A glutamate lay in a loop just two places from an arginine, presenting opposite charges to any approaching side chain. It belonged to the target, a Cro/CI family transcriptional regulator from Marinihelvus fidelis, and the binder was an antibody Fv. All structures and binding effects described here were predicted by computation, not measured in a laboratory.

Target: MALISAQGDAYVKEITLKEFLEENTQNAAAIALGVGQSAIAQMVSSNRDIRFVMDARGEVINAYELKPLGKQPARASQRAA

Starting design: VH: QVQLVQSGAEVKKPGSSVKVSCKASGGISSIPNISWVRQAPGQGLEWMGWINSVFGTTNYAQKFQGRVIITADESSNTAYMELNSLKSEDTAVYYCAKIRVLVSTKKKGGASGALDIWGQGTMVTVSS VL: DIVLTQTPLSLPVSLGDQASISCRSSQSLVDSDGNTQLHWYLQKPGQSPKLLIYKVSNRASGVPDRFSGSGSGTDFTLKISRVEAEDLGVYFCSQSVQFLRPTFGAGTKLELK

Predicted complex (target, then binder):
Amino acid sequence: MALISAQGDAYVKEITLKEFLEENTQNAAAIALGVGQSAIAQMVSSNRDIRFVMDARGEVINAYELKPLGKQPARASQRAA
Amino acid sequence: QVQLVQSGAEVKKPGSSVKVSCKASGGISSIPNISWVRQAPGQGLEWMGWINSVFGTTNYAQKFQGRVIITADESSNTAYMELNSLKSEDTAVYYCAKIRVLVSTKKKGGASGALDIWGQGTMVTVSS
Amino acid sequence: DIVLTQTPLSLPVSLGDQASISCRSSQSLVDSDGNTQLHWYLQKPGQSPKLLIYKVSNRASGVPDRFSGSGSGTDFTLKISRVEAEDLGVYFCSQSVQFLRPTFGAGTKLELK
């Protein structure tokens, strides 16, 4: 289920990678996250909790990964500087 | 509406380094995906690399591997491209650009990898 | 790498002319989703490139309908039905079927005779 909030002149929704892939392809997810398709497949097979933030036009405007509290599972990508 | 504003022109000597900034402003989005493209005088466009600020991952064109470092500072919505060991052939205008990803619906609204927002460009001149 | 070949490299016109620019790809630009990732940019003198058409035929916001794109597979065309002064500049085609390694054509300069 997506969150809807007013930020600027757009409503935003938050969905999981699995929810995103119900209506969109792994290639679309790869483009949105700026990674190769094999990384998307690995995220799915590893059950990683990736979230997409989308505006009302369907543009992905943000994304992030939720990690279990107090655990360090297999790394996502390298951290931003 | 997102705008990309780059740092000013630079004159550099061979063997030195340059770091160009690209600040995103306007709209509600951050800079999740920023590409860097350069254009030598009178020449075409050459993709250098990109950064994904969500995961901190980078991908560089093989030509620039080992000389380019692309970073991002999420708190200031600014991406940076650093090019080391400059040569006269690196004289060019350097652009940052953002991929538009329109993932609208189930059918013909599939994603596009087009670069739809471009910075104004930064001229870097490398001369002795 | 996917090579994009633009013809002509220079296209002299008079205002009001029709103009046609070709882009040919060394391989298919259809991605795994069936989208054709061929885009056109216009770079006016002294300016950064601006997206004109994405995925072959879709005009970007604010682009007049005198611009049209067509083509499939490896052969693509940008047409301007009636050239205006603001249309002068360099047109680049670009592919993002390999979006982690996009490439550009060499450009076509649209200029007055």

Numbering runs sequentially along each chain. Binder residues are marked VH or VL, and unmarked residues belong to the target.

At the outset, VH CDR-H3 lay along the loop carrying Arg57 and Glu59, with VH Lys98 salt-bridged to the glutamate. VH Phe55 rested against Leu33, Val35, Met43 and Ile50, while VL CDR-L1 made hydrogen bonds to Thr25, Asn27 and Gln37.

The first mutant, VL leucine 100 to asparagine, left computed binding essentially unchanged. This CDR-L3 leucine had rested on Gly34, whereas asparagine found no lasting partner. The contact was apparently dispensable, and leucine was retained.

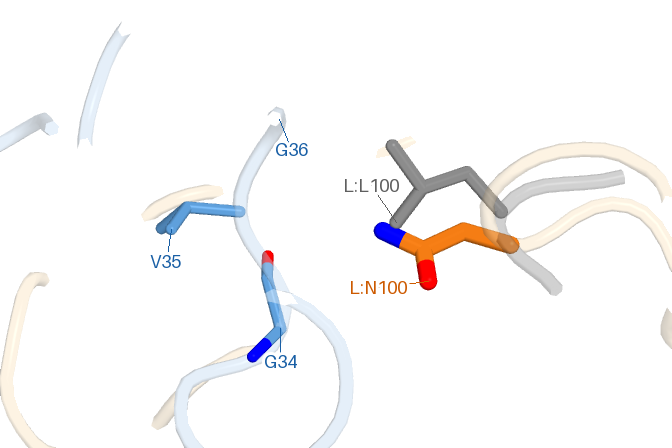
VL leucine 100 to asparagine near Gly34, Val35 and Gly36, with the old side chain gray, the new one orange and target residues blue. Dashes in these pictures mark polar contacts in a single prediction; only those that persist from model to model count as bonds in the text.

With VL asparagine 35 to aspartate, computed binding went up. Neither side chain at this CDR-L1 position touched the target consistently. Elsewhere, VH Asn52 gained a hydrogen bond to the Gly34 backbone and VH Arg100 settled against Glu59, so the benefit may have been indirect. The mutant became the working design.

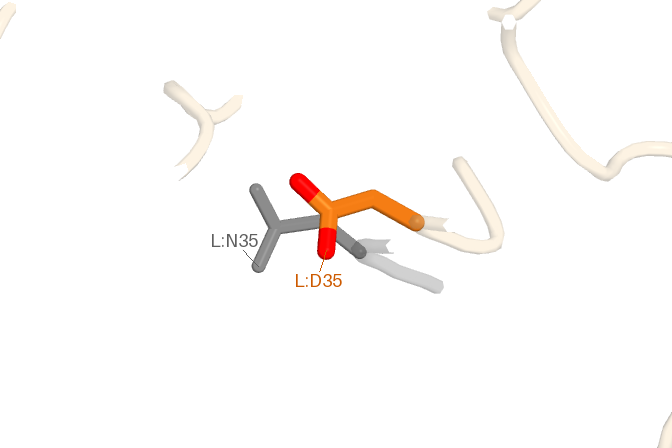
VL asparagine 35 to aspartate, with no target residue near enough to be drawn.

Changing VL serine 32 to histidine was predicted to diminish binding. Serine had hydrogen-bonded to Gln37, which histidine only grazed. The larger ring probably could not reproduce the geometry of the small hydroxyl, and serine stayed.

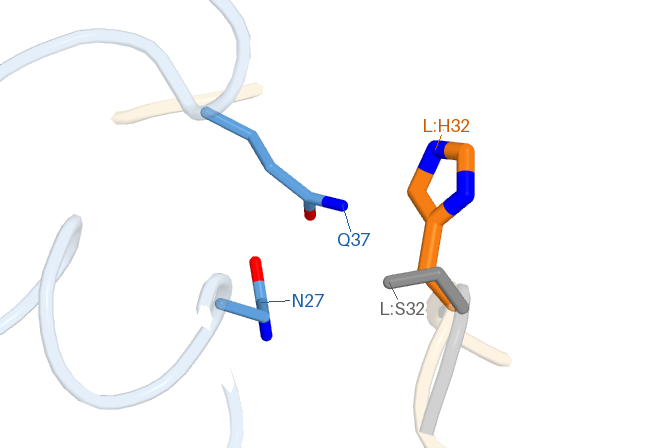
VL serine 32 to histidine, shown with Asn27 and Gln37.

A mutant combining VL aspartate 31 to tyrosine with VL aspartate 33 to proline underperformed severely in silico. Both CDR-L1 aspartates had hydrogen-bonded to Asn27, and VL Asp33 also to Thr25. The mutant could not be placed reliably on the target, so its contacts were unknown, and it was discarded.

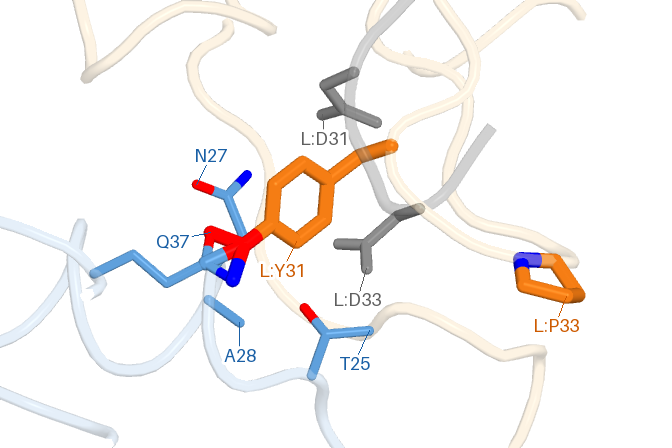
VL aspartate 31 to tyrosine and VL aspartate 33 to proline, with Thr25, Asn27, Ala28 and Gln37.

On its own, VL aspartate 31 to tyrosine was also predicted to bind far more weakly, again with no trustworthy binding geometry. Proline was therefore not needed for a large loss. A bulky ring may have been a poor replacement for the compact acceptor facing Asn27, and aspartate remained.

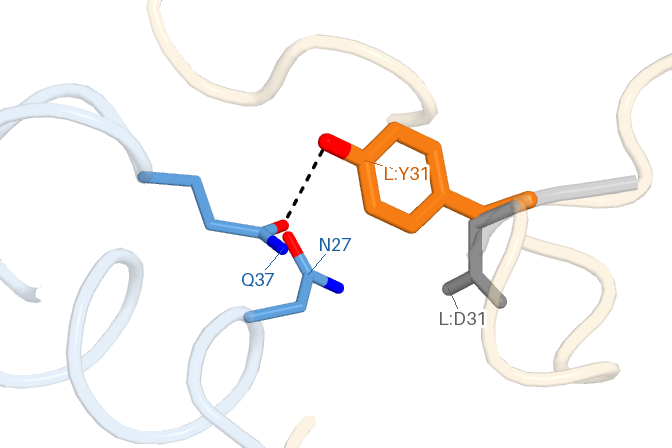
VL aspartate 31 to tyrosine beside Asn27 and Gln37.

Together, VH proline 32 to leucine and VH glycine 113 to asparagine were predicted to boost binding. In CDR-H1, leucine reached Asn62, where proline had made no persistent contact. In CDR-H3, asparagine pressed against Ile31, which glycine had merely brushed. VH Ser30 also gained a hydrogen bond to the Ile61 backbone, although the VH Asn52 bond to Gly34 and the VH Phe55 contact with Ile50 disappeared. Either larger side chain could have helped by filling space, and both entered the working design.

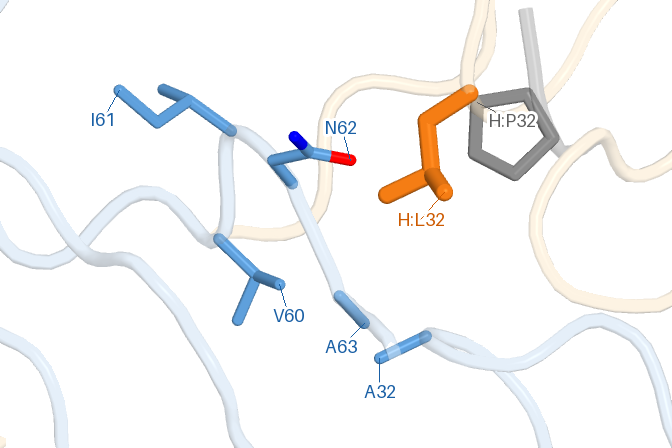
VH proline 32 to leucine, with Ala32, Val60, Ile61, Asn62 and Ala63.

The mutant carrying VH arginine 100 to leucine outperformed the working design in silico. This CDR-H3 arginine had formed a salt bridge with Glu59, but it also brought positive charge close to Arg57. Leucine still lay against Glu59, and relief from repulsion plausibly outweighed the lost bridge. New contacts also joined VH Leu32 to Ala63, VH Lys107 to Glu23 and VH Lys108 to Asn24. Leucine was carried forward.

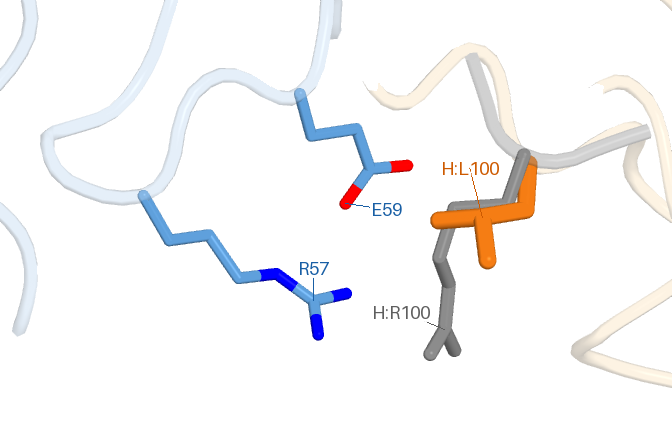
VH arginine 100 to leucine beside Arg57 and Glu59.

When VH threonine 57 to valine was paired with VH leucine 100 to methionine, computed binding went up. In CDR-H2, valine skimmed Gly34 as threonine had, and methionine took over leucine's contact with Glu59. A flexible, uncharged chain might have fitted the glutamate better, but the contacts did not explain the gain. Both substitutions joined the working design.

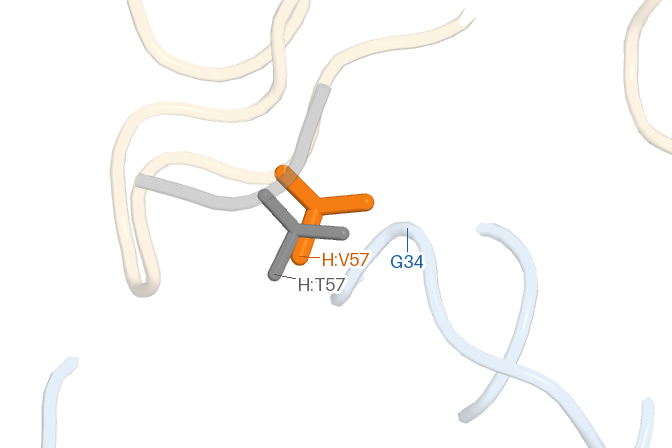
VH threonine 57 to valine near Gly34.

Combining VH methionine 100 to arginine with VH alanine 111 to valine was predicted to diminish binding greatly. Arginine scarcely reached Glu59, where methionine had nestled, while valine in CDR-H3 kept alanine's contact with Ala28 and added Ile31. VH Asn33 and VH Lys108 lost hydrogen bonds to the backbone of Ala32 and Glu23, respectively, and VH Val103 no longer rested on Gly58. These changes suggested a wider disturbance, and neither substitution was kept.

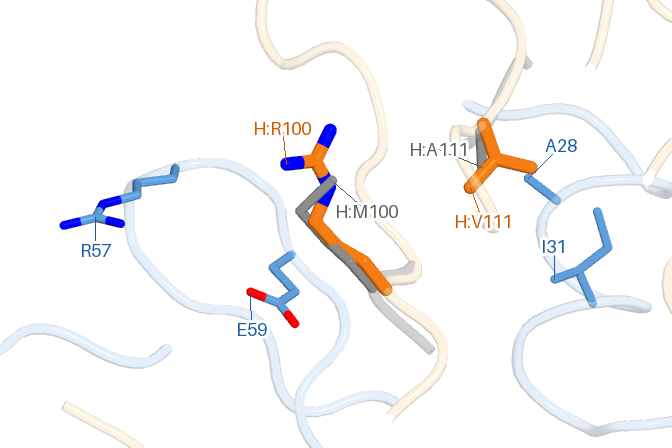
VH methionine 100 to arginine and VH alanine 111 to valine, with Ala28, Ile31, Arg57 and Glu59.

For VH methionine 100 to arginine alone, computed binding went down sharply. Here arginine did form the salt bridge to Glu59, but it again approached Arg57. VH Val103 lost its packing against Met54 and Gly58, and VH Lys107 lost Glu23. An attractive ion pair seemingly could not pay for a like-charged neighbour and a loosened loop. Methionine stayed.

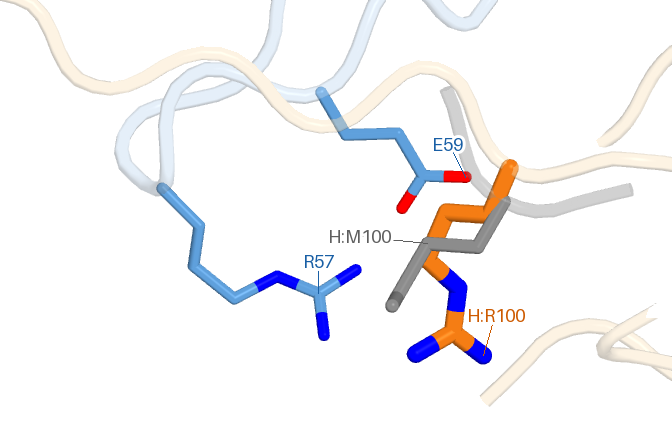
VH methionine 100 to arginine, shown with Arg57 and Glu59.

A mutant with VH valine 57 to threonine and VH alanine 111 to valine performed about as well as the working design in silico. Threonine turned a glancing contact with Gly34 into a hydrogen bond to its backbone, and VH Val111 rested on Ala28 as alanine had. VH Asn33 switched its backbone partner from Ala32 to Ile31, while VH Asn52 and VH Phe55 lost contacts with Leu33. Gains and losses appeared to cancel, and the pair was set aside.

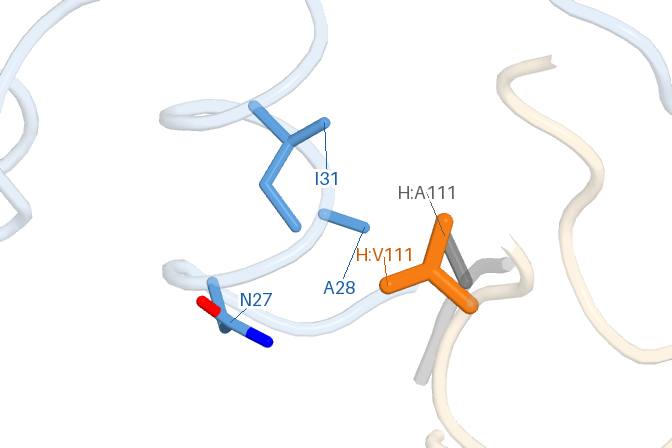
VH alanine 111 to valine, with Asn27, Ala28 and Ile31.

By itself, VH alanine 111 to valine made no appreciable difference to predicted binding. Either small hydrophobic side chain covered Ala28, and valine was tolerated despite the loss of the same contacts with Ala32 and Leu33. This further implicated arginine in the earlier pairing's large decline. Alanine was retained.

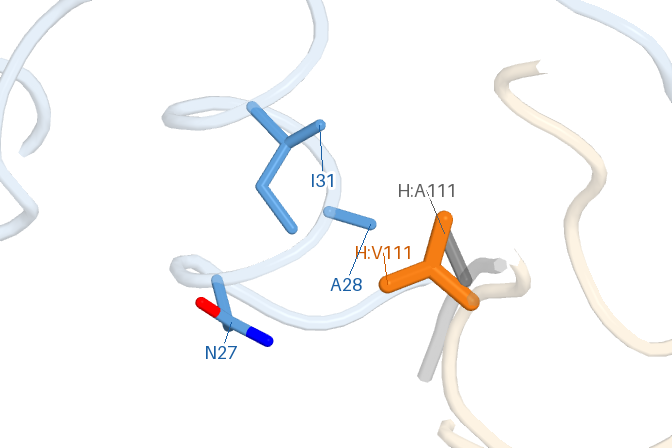
VH alanine 111 to valine as a single substitution, beside Asn27, Ala28 and Ile31.

Computed binding held steady with VH phenylalanine 55 to methionine. Both side chains at this CDR-H2 position contacted Leu33, Val35 and Met43, suggesting that the patch accepted hydrophobic bulk without requiring an aromatic ring. Phenylalanine remained.

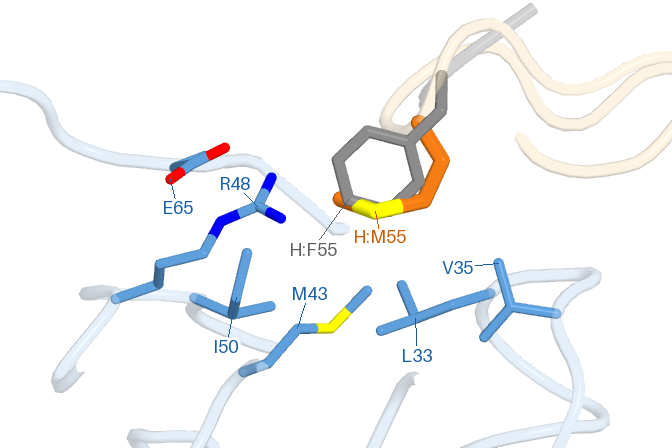
VH phenylalanine 55 to methionine, with Leu33, Val35, Met43, Arg48, Ile50 and Glu65.

Pairing VH valine 57 to threonine with VH threonine 105 to serine was predicted to leave binding much the same. VH Thr57 again hydrogen-bonded to the Gly34 backbone, while VH Asn52 and VH Phe55 lost contacts with Leu33. Neither side chain at VH position 105, in CDR-H3, engaged the target steadily. The working design stood.

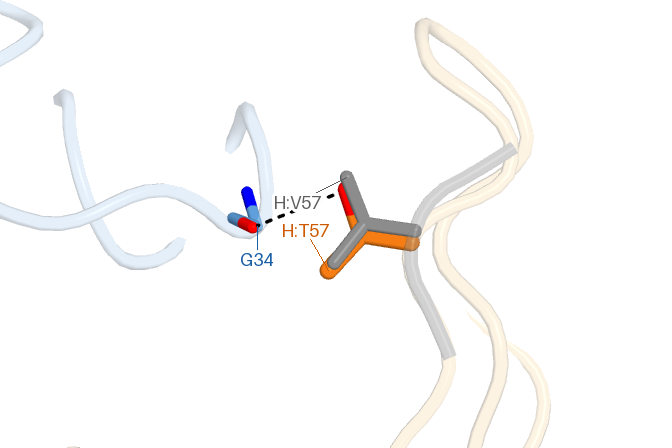
VH valine 57 to threonine near Gly34.

Alone, VH valine 57 to threonine was likewise neutral in silico, and valine was kept. Both similarly shaped side chains only brushed Gly34. Because this reversal cost nothing evident, VH Met100 was the likely source of the gain when it arrived alongside VH Val57.

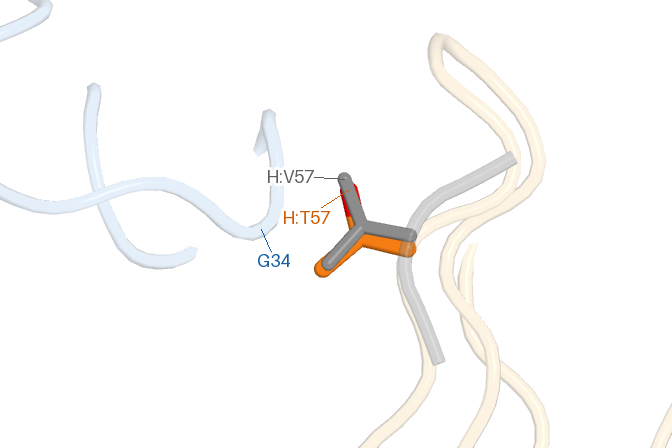
VH valine 57 to threonine as a single substitution, beside Gly34.

The best design overall thus carried VL Asp35 with VH Leu32, VH Val57, VH Met100 and VH Asn113. It was predicted to bind far more tightly than the starting design, through a confidently modelled interface.

Final design: VH: QVQLVQSGAEVKKPGSSVKVSCKASGGISSILNISWVRQAPGQGLEWMGWINSVFGVTNYAQKFQGRVIITADESSNTAYMELNSLKSEDTAVYYCAKIMVLVSTKKKGGASNALDIWGQGTMVTVSS VL: DIVLTQTPLSLPVSLGDQASISCRSSQSLVDSDGDTQLHWYLQKPGQSPKLLIYKVSNRASGVPDRFSGSGSGTDFTLKISRVEAEDLGVYFCSQSVQFLRPTFGAGTKLELK

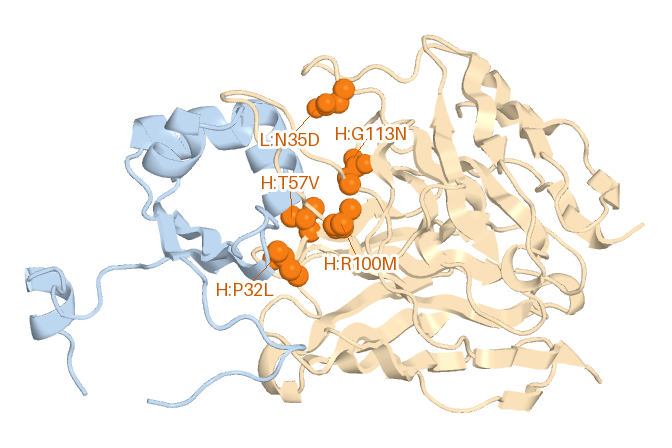
The whole final complex, with the target pale blue, the binder pale orange and side chains differing from the start as orange spheres.

For this target, the predictions favored a CDR-H3 anchored by backbone hydrogen bonds, from VH Val101 to Val60, VH Val103 to Gly58 and VH Lys108 to Glu23, with the valines covering nonpolar residues such as Ile31, Phe20 and Met54. They favored an uncharged side chain at VH position 100, probably methionine above leucine, leaving the Glu59 salt bridge to VH Lys98. Phenylalanine or methionine at VH position 55 suited the patch around Leu33, and VH Leu32, never tested alone, covered Val60, Asn62 and Ala63.

Near Thr25, Asn27 and Gln37, the models preferred the small polar side chains of VL Asp31, VL Ser32 and VL Asp33, with VL Asp35 helping indirectly. The choices to avoid were tyrosine at VL position 31, histidine at VL position 32 and arginine at VH position 100, where reaching for Glu59 risked meeting Arg57.